# Tuning a minibinder against Fokinia ribosome-binding factor A

The target was ribosome-binding factor A from Fokinia, or possibly one domain of it.

Target sequence: MYNHYFKGQAPSNRQAMLAKAIRNEIALLAVRGELLEYGISGEEVTITGSNISRDLKNASVFVHINNFLNSKDSKENGNSAPYDLLLKNFENAKHFIRSKICAAMSMRYVPQLYFKRDHSIDALHEIDVVIRSLSN

Starting binder sequence: DELKEELLELAYKIKNLHKQIEDEMEKYSGYGGHSPKVDDLYKEFYEAIKAFRKLKKEYEKEQ

The two are predicted to dock like this:
Amino acid sequence: MYNHYFKGQAPSNRQAMLAKAIRNEIALLAVRGELLEYGISGEEVTITGSNISRDLKNASVFVHINNFLNSKDSKENGNSAPYDLLLKNFENAKHFIRSKICAAMSMRYVPQLYFKRDHSIDALHEIDVVIRSLSN
Amino acid sequence: DELKEELLELAYKIKNLHKQIEDEMEKYSGYGGHSPKVDDLYKEFYEAIKAFRKLKKEYEKEQ
């Protein structure tokens, strides 16, 4: 099925398509339970996006813990230990993930993967504080 | 203060984008499905957050 949001353009469009495909493959691995042995639960983790460098050698992959704002750890002293553990687990799974991307996309070279916390949750909290302080 | 109003407008825009993302993801039932619309919304969401943080720094300098 065609996606009308993508138009054929210069090489930067190819970068966007590759980043999107990498995010999708990692999300699929998580949902299918293939990352469970690495401590990564597809029901508790969302792969929110990825960016690829202009030379196509490096990809940043953004991850989010679904219940983080409701956990005691997030509410106490801004504890980042759950994300430290999650990112370590993704680093341990890195070679497995790259091999699955390679196979699924028939690629000779899969970019190096750098897993990063998606800070959108922190931003939403920050935004709520600003609205409350500046409204009224 | 014009900067204050711009900051609030951007904050509400970001919250609206987040709600649109949640609504769009709900349509796909949450299983591994990919939506180009969700991807576009996330791009816009992150750019708005970047702009918000920059504007907030400017506001705080003036206080």

All structures and binding effects described here were computed, and none was measured in an experiment.

## 1. D39H and Y46W

Both changes lay in the binder's second helix, where D39 grazed target K20 and Y46 leaned on and hydrogen-bonded to target D118. The variant was predicted to bind far more tightly and became the parent sequence.

In a shifted pose, H39 rested against target R23, and W46 fitted among target H4, Y5, H119, S120 and A123. Binder Y31 also gained contacts with target V31, G42 and E43. The broad indole probably helped by bridging the target's N-terminal loop and C-terminal helix, though its share cannot be separated from that of H39.

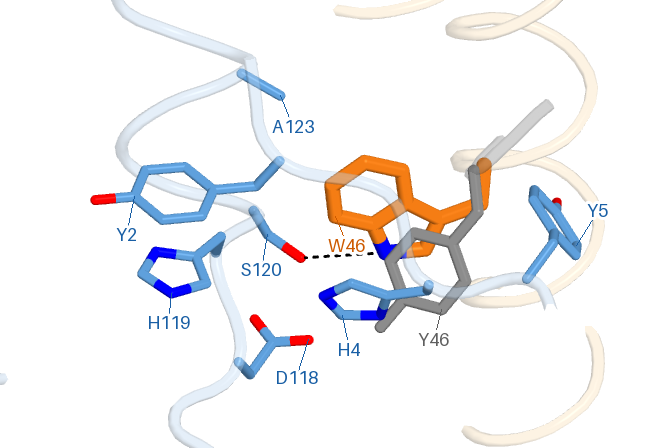
Y46W with target H4, Y5, D118, H119, S120 and A123, showing the old side chain in gray, the new one in orange and target residues in blue. Throughout, dashed lines are the polar contacts of just the one model drawn; some don't hold up in repeat predictions, and the text doesn't count them.

## 2. Y42K and K50R

In the second helix, Y42 lay against target T48, while K50 only brushed target G8. This pair scored below the parent sequence and was dropped.

K42 reached target Y2 and Y5, and R50 found no stable partner. The binder moved, pulling its Y31 away from target V31 and G42. Losing the ring at position 42 may have unsettled the pose.

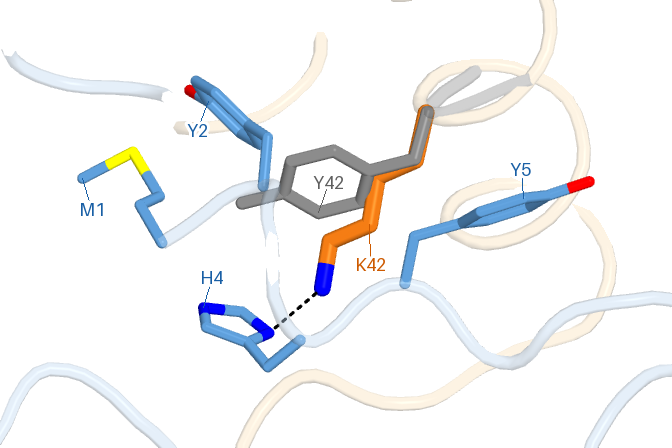
Y42K near target M1, Y2, H4 and Y5, with the old binder superposed on the new pose.

## 3. Y31G and W46F

Y31, in the loop between the binder's helices, covered target V31, G42 and E43, while W46 spanned target H4, Y5, H119, S120 and A123. Changing both was computed to be highly unfavorable.

The pose shifted, G31 made only glancing contact, and F46 kept just target S120. Two separate patches had lost aromatic surface, and either could have accounted for the drop.

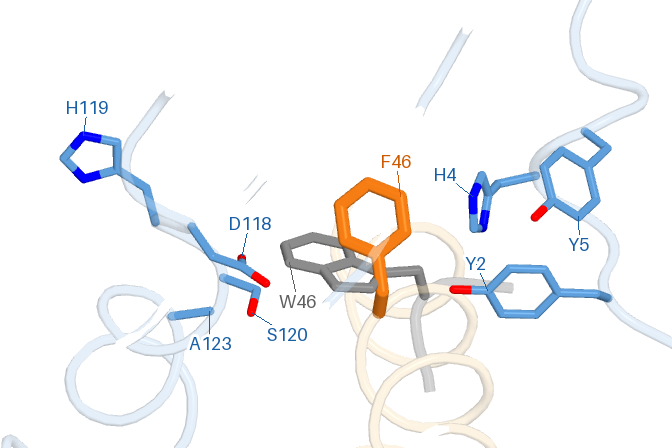
W46F among target Y2, H4, Y5, D118, H119, S120 and A123.

## 4. G30A

Binder G30 sat in the loop, at the edge of target E43 and N66. With alanine there, the design was predicted to bind much more weakly.

A30 made no lasting contact. Its neighbor Y31 lost target G42 and E43, and binder G33 lost its backbone hydrogen bond to target R23. Glycine permits backbone angles that alanine resists, so the loop probably needed it to present these residues.

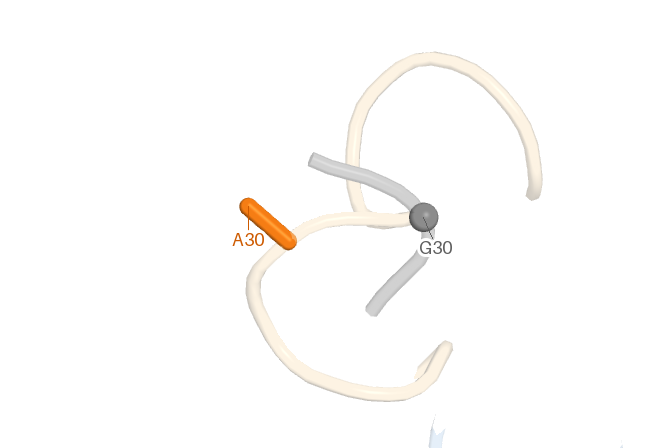
G30A with the old binder superposed on the new pose and no target residue near enough to draw.

## 5. Y31G and S35A

Both changes shortened loop side chains: Y31 lay over target V31, G42 and E43, and S35 skimmed target R23. The variant scored far below the parent sequence.

G31 hardly reached the tyrosine's partners, A35 had no steady contact, and binder H34 lost its backbone hydrogen bond to target R23. Both poor variants containing Y31G had removed the same ring, which made it the likelier cause, although neither isolated it.

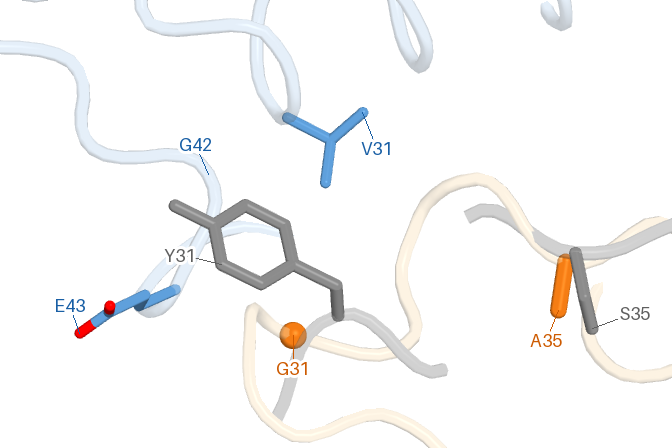
Y31G and S35A with target V31, G42 and E43.

## 6. A11G

A11, in the binder's first helix, touched target I131. Removing its methyl group was computed to be favorable, and this variant became the parent sequence.

G11 only grazed target I127 and I131, and binder L7 and K15 lost target V130 and I127, respectively. Farther away, binder Y31 gained a hydrogen bond to target E43, and binder Y42 reached target S120. The helices may have settled differently, but the local contacts did not explain the gain.

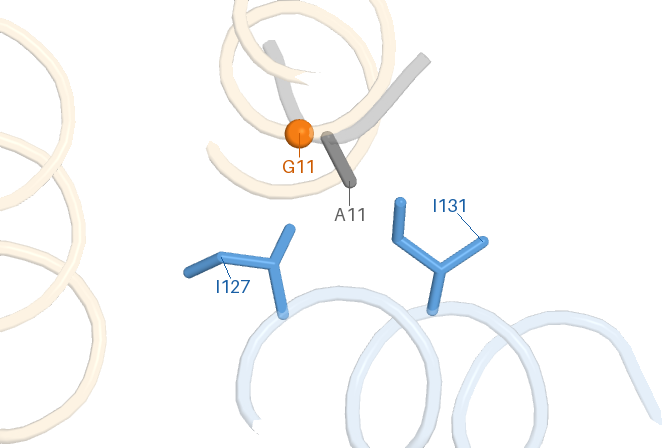
A11G opposite target I127 and I131.

## 7. Y42K

Binder Y42 now rested on both target T48 and S120. Lysine, introduced alone, was predicted to bind far more weakly.

K42 scarcely reached target Y5, and the pose changed, breaking the contacts of binder Y31 with target E43 and of binder G33 with target R23. A flexible, charged chain was evidently a poor substitute for a ring lying between the target's strand and helix.

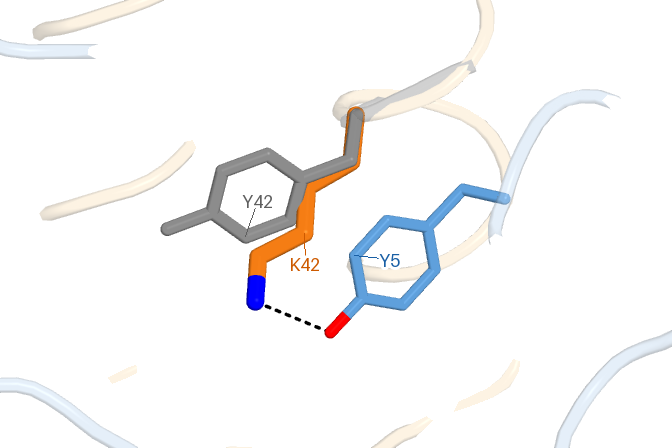
Y42K near target Y5, with the old binder superposed on the new pose.

## 8. F45L and I49L

These second-helix residues faced the target's C-terminal helix, F45 meeting S120, A123 and L124, and I49 meeting A123 and I127. The double leucine variant scored well below the parent sequence, by a large margin.

L45 retained only target S120, whereas L49 kept its partners and added S120. Binder W46 slipped off target Y5 and H119. Shape seemed to matter beyond hydrophobicity, with the lost phenyl ring the more obvious suspect.

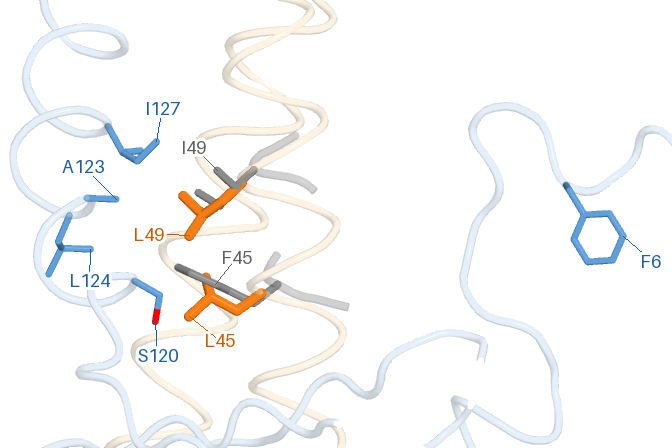
F45L and I49L with target F6, S120, A123, L124 and I127.

## 9. M25Q and W46Y

M25, in the first helix, touched target T46. W46 contacted target Y5, H119, S120 and A123, with a hydrogen bond to S120. Together the changes were computed to be strongly unfavorable.

Q25 hydrogen-bonded to target T46 and N66, and Y46 to target D118, but the tyrosine missed target Y5, H119 and A123. The new polar bonds apparently could not repay the lost packing.

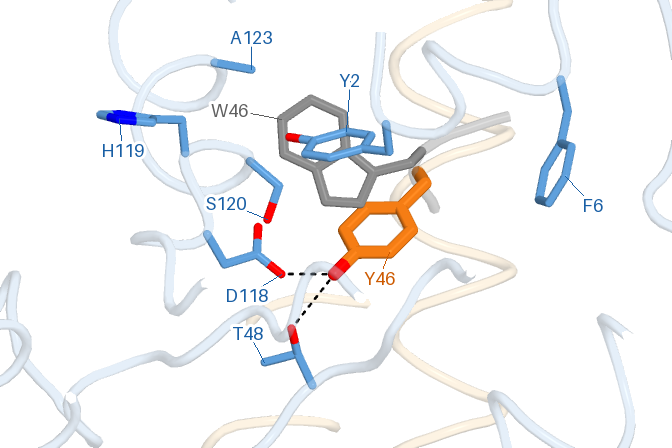
W46Y with target Y2, F6, T48, D118, H119, S120 and A123.

## 10. G32K

Binder G32, another loop glycine, had no steady contact with the target. The lysine variant was nevertheless predicted to bind much more weakly.

K32 brushed target G42, V45, T46 and N66, while binder Y31 let go of target E43 and binder H34 lost its backbone bond to target R23. As at position 30, glycine probably served the loop's shape.

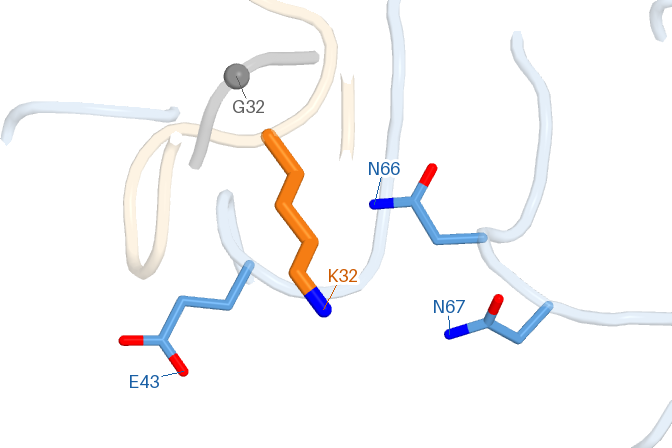
G32K near target E43, N66 and N67, with the old binder superposed on the new pose.

## 11. G11N and H39F

Binder G11 lay just within reach of target I127 and I131, and H39 rested on target K20 and R23. The variant scored about level with the parent sequence, which was retained.

N11 pressed against both isoleucines, and F39 kept the histidine's partners and added target G49. However, binder Y12 and K15 lost target I131. Either both changes were tolerated or their effects canceled, so position 11 could not be said to demand the smallest residue.

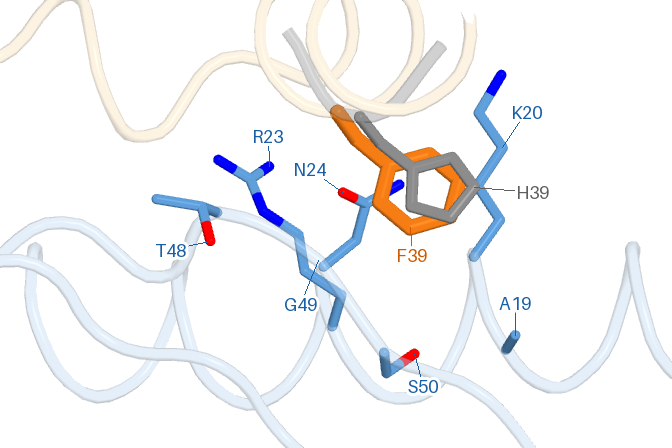
H39F with target A19, K20, R23, N24, T48, G49 and S50.

## 12. E47K

E47, next to the tryptophan in the binder's second helix, made only fleeting contact with target Y5. Reversing its charge was computed to be unfavorable.

K47 found no partner, and binder W46 lost both target Y5 and its hydrogen bond to target S120. The cost may have been indirect, arising from a less well seated tryptophan.

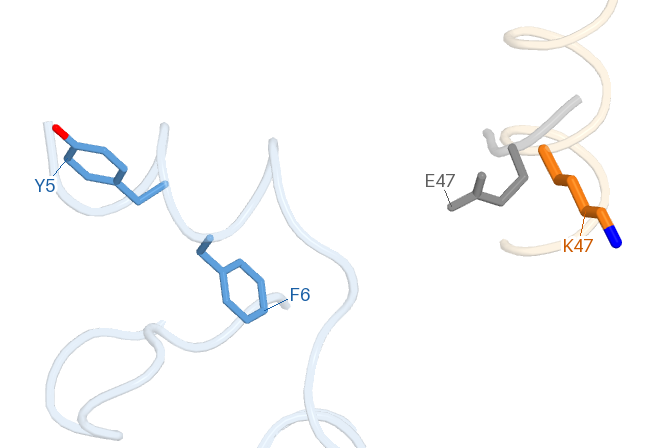
E47K beside target Y5 and F6.

## 13. W46F

This change stood alone at binder W46, which contacted target Y5, H119, S120 and A123. The variant scored far below the parent sequence.

F46 touched only target S120 and could not hydrogen-bond to it, having no ring NH. With the change isolated, the site appeared to need the reach of the indole, and perhaps its hydrogen bond, over and above an aromatic ring.

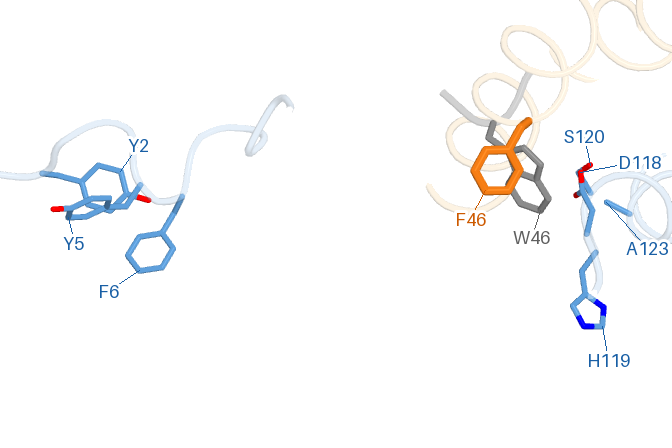
W46F with target Y2, Y5, F6, D118, H119, S120 and A123.

## 14. K15F and M25G

In the first helix, K15 formed a salt bridge with target D128 and lay along target I131, while M25 met target T46. Predicted binding was far weaker after these changes.

F15 spread over target L124, I127 and D128, but the salt bridge was gone, and G25 contacted nothing. The lost charge pair, the lost methionine packing and a helix loosened by glycine were all plausible causes.

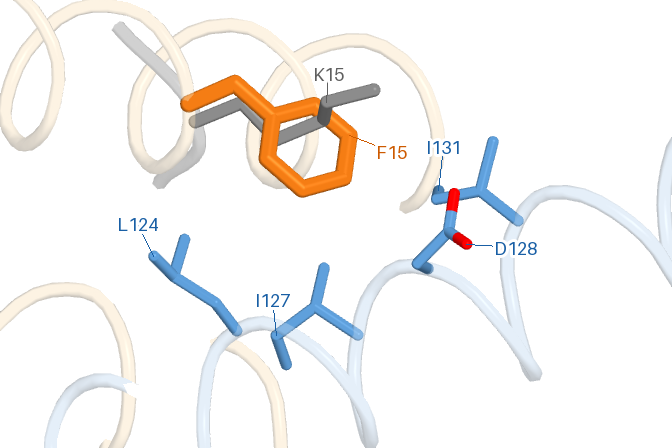
K15F opposite target L124, I127, D128 and I131.

## 15. I14A and K50R

Binder I14 nestled against target I127, and K50 lay at the fringe of target G8. This variant fell below the parent sequence in score.

A14 only just reached target I127, and R50 grazed target N3 and Y5. Thinner hydrophobic cover over I127 was a reasonable explanation, though K50R had now appeared in two weaker variants and could not be cleared.

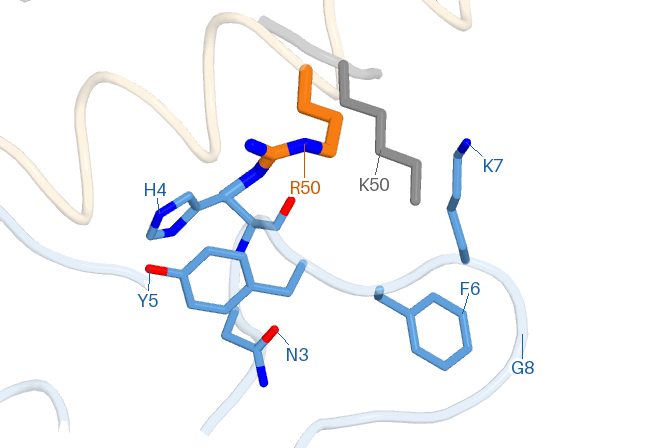
K50R near target N3, H4, Y5, F6, K7 and G8.

## 16. P36E and R53I

P36, at the start of the second helix, skimmed target K20, R23 and N24. Farther along, R53 touched target M1 and formed a salt bridge with target E126. The combination was computed to be unfavorable.

E36 made a salt bridge with target K20, but I53 had no stable contact. The new ion pair apparently did not make up for losing the arginine, the proline or both.

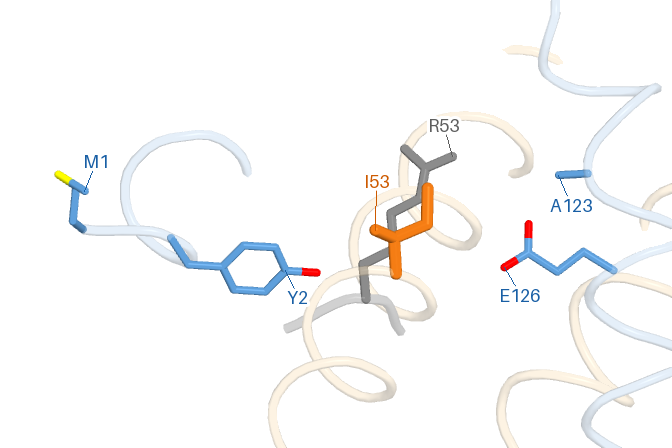
R53I with target M1, Y2, A123 and E126.

## 17. Y12E and Y31F

Binder Y12 lay on target I131 from the first helix. In the loop, Y31 covered target G42 and E43 and hydrogen-bonded to the latter. The variant was predicted to bind more weakly.

E12 lost touch with the target, while F31 sat on target V31, G42 and E43 without the hydrogen bond. Since the loop kept its aromatic packing, placing a carboxylate opposite a hydrophobic isoleucine may have cost more than losing the hydroxyl.

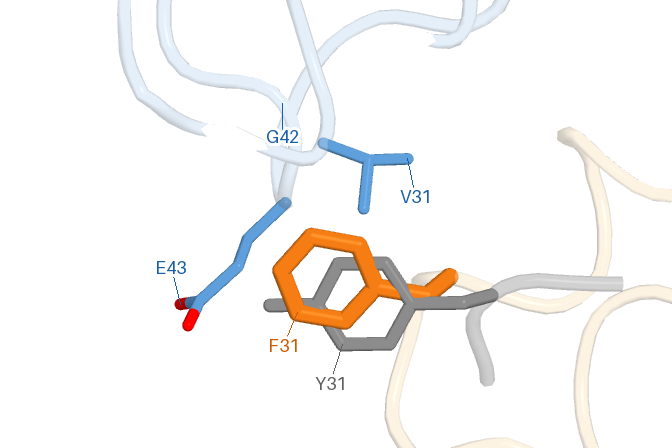
Y31F against target V31, G42 and E43.

## 18. K4I and R53D

Near the binder's N-terminus, K4 lay against target L134 and hydrogen-bonded to its backbone. R53 contacted target M1 and paired with target E126. Replacing both was computed to be very unfavorable.

I4 and D53 still touched target L134 and M1, respectively, but both polar interactions disappeared. Aspartate also put a negative charge near target E126. Repulsion could explain why this variant fared worse than the one carrying R53I, although their accompanying changes differed.

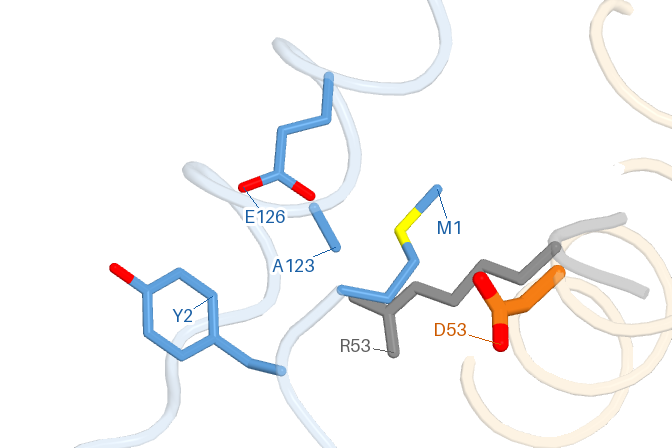
R53D with target M1, Y2, A123 and E126.

## 19. H34Q and S35A

In the loop, H34 rested on target A27 and V31, and both H34 and S35 made backbone hydrogen bonds to target R23. The variant was predicted to bind more tightly and replaced the parent sequence.

Those contacts survived, and Q34 added hydrogen bonds to the backbone of target G42, V45 and I47. Binder M25 gained target H64, though binder Y31 lost its hydrogen bond to target E43. Glutamine's flexible amide can both donate and accept hydrogen bonds, which suits an exposed backbone and probably explained the gain, although S35A may have contributed.

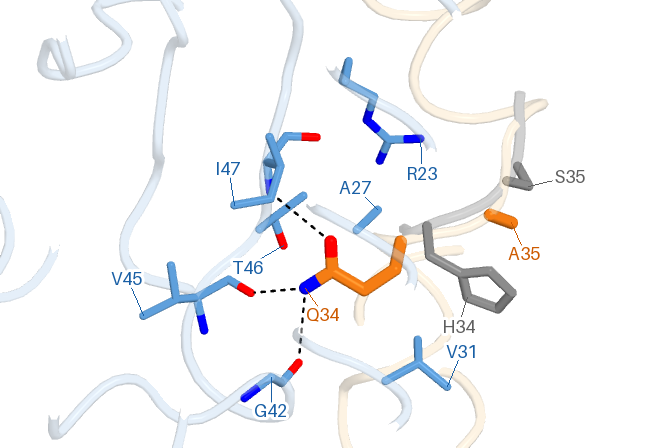
H34Q and S35A with target R23, A27, V31, G42, V45, T46 and I47.

## The best design and what this target wants

The best design was variant 19, carrying A11G, H34Q, S35A, D39H and Y46W. It was predicted to bind far more tightly than the starting binder, with a confidently modelled interface.

Final binder sequence: DELKEELLELGYKIKNLHKQIEDEMEKYSGYGGQAPKVHDLYKEFWEAIKAFRKLKKEYEKEQ

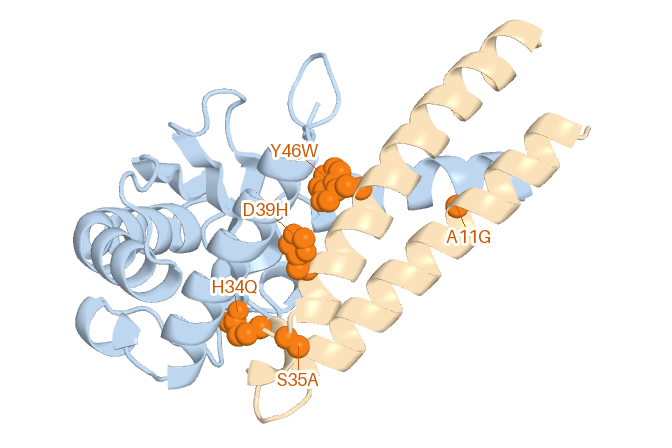
The whole final complex, with the target in pale blue, the binder in pale orange and side chains that differ from the start as orange spheres.

The predictions favored tryptophan at binder position 46, bridging the target's N-terminal loop and H119, S120 and A123, and tyrosine at 42, over target T48 and S120. Single changes supported both choices. Paired changes suggested keeping the binder's Y12, I14, F45 and I49 as hydrophobic cover for the target's C-terminal helix, with positive charges at binder positions 15 and 53 facing target D128 and E126. Glycine outscored alanine at binder position 11, for unclear reasons.

In the binder's loop, the predictions favored glycines at 30 and 32, an aromatic ring at 31 and, alongside A35, a glutamine at 34 reaching the target's backbone. Backbone hydrogen bonds from this loop to target R23 were retained, and histidine at binder position 39, or possibly phenylalanine, suited target K20 and R23.

The predictions argued against shrinking the aromatic anchors, adding side chains to those loop glycines, placing lysine at binder position 42 or 47, and giving up the salt bridges to the target's C-terminal helix.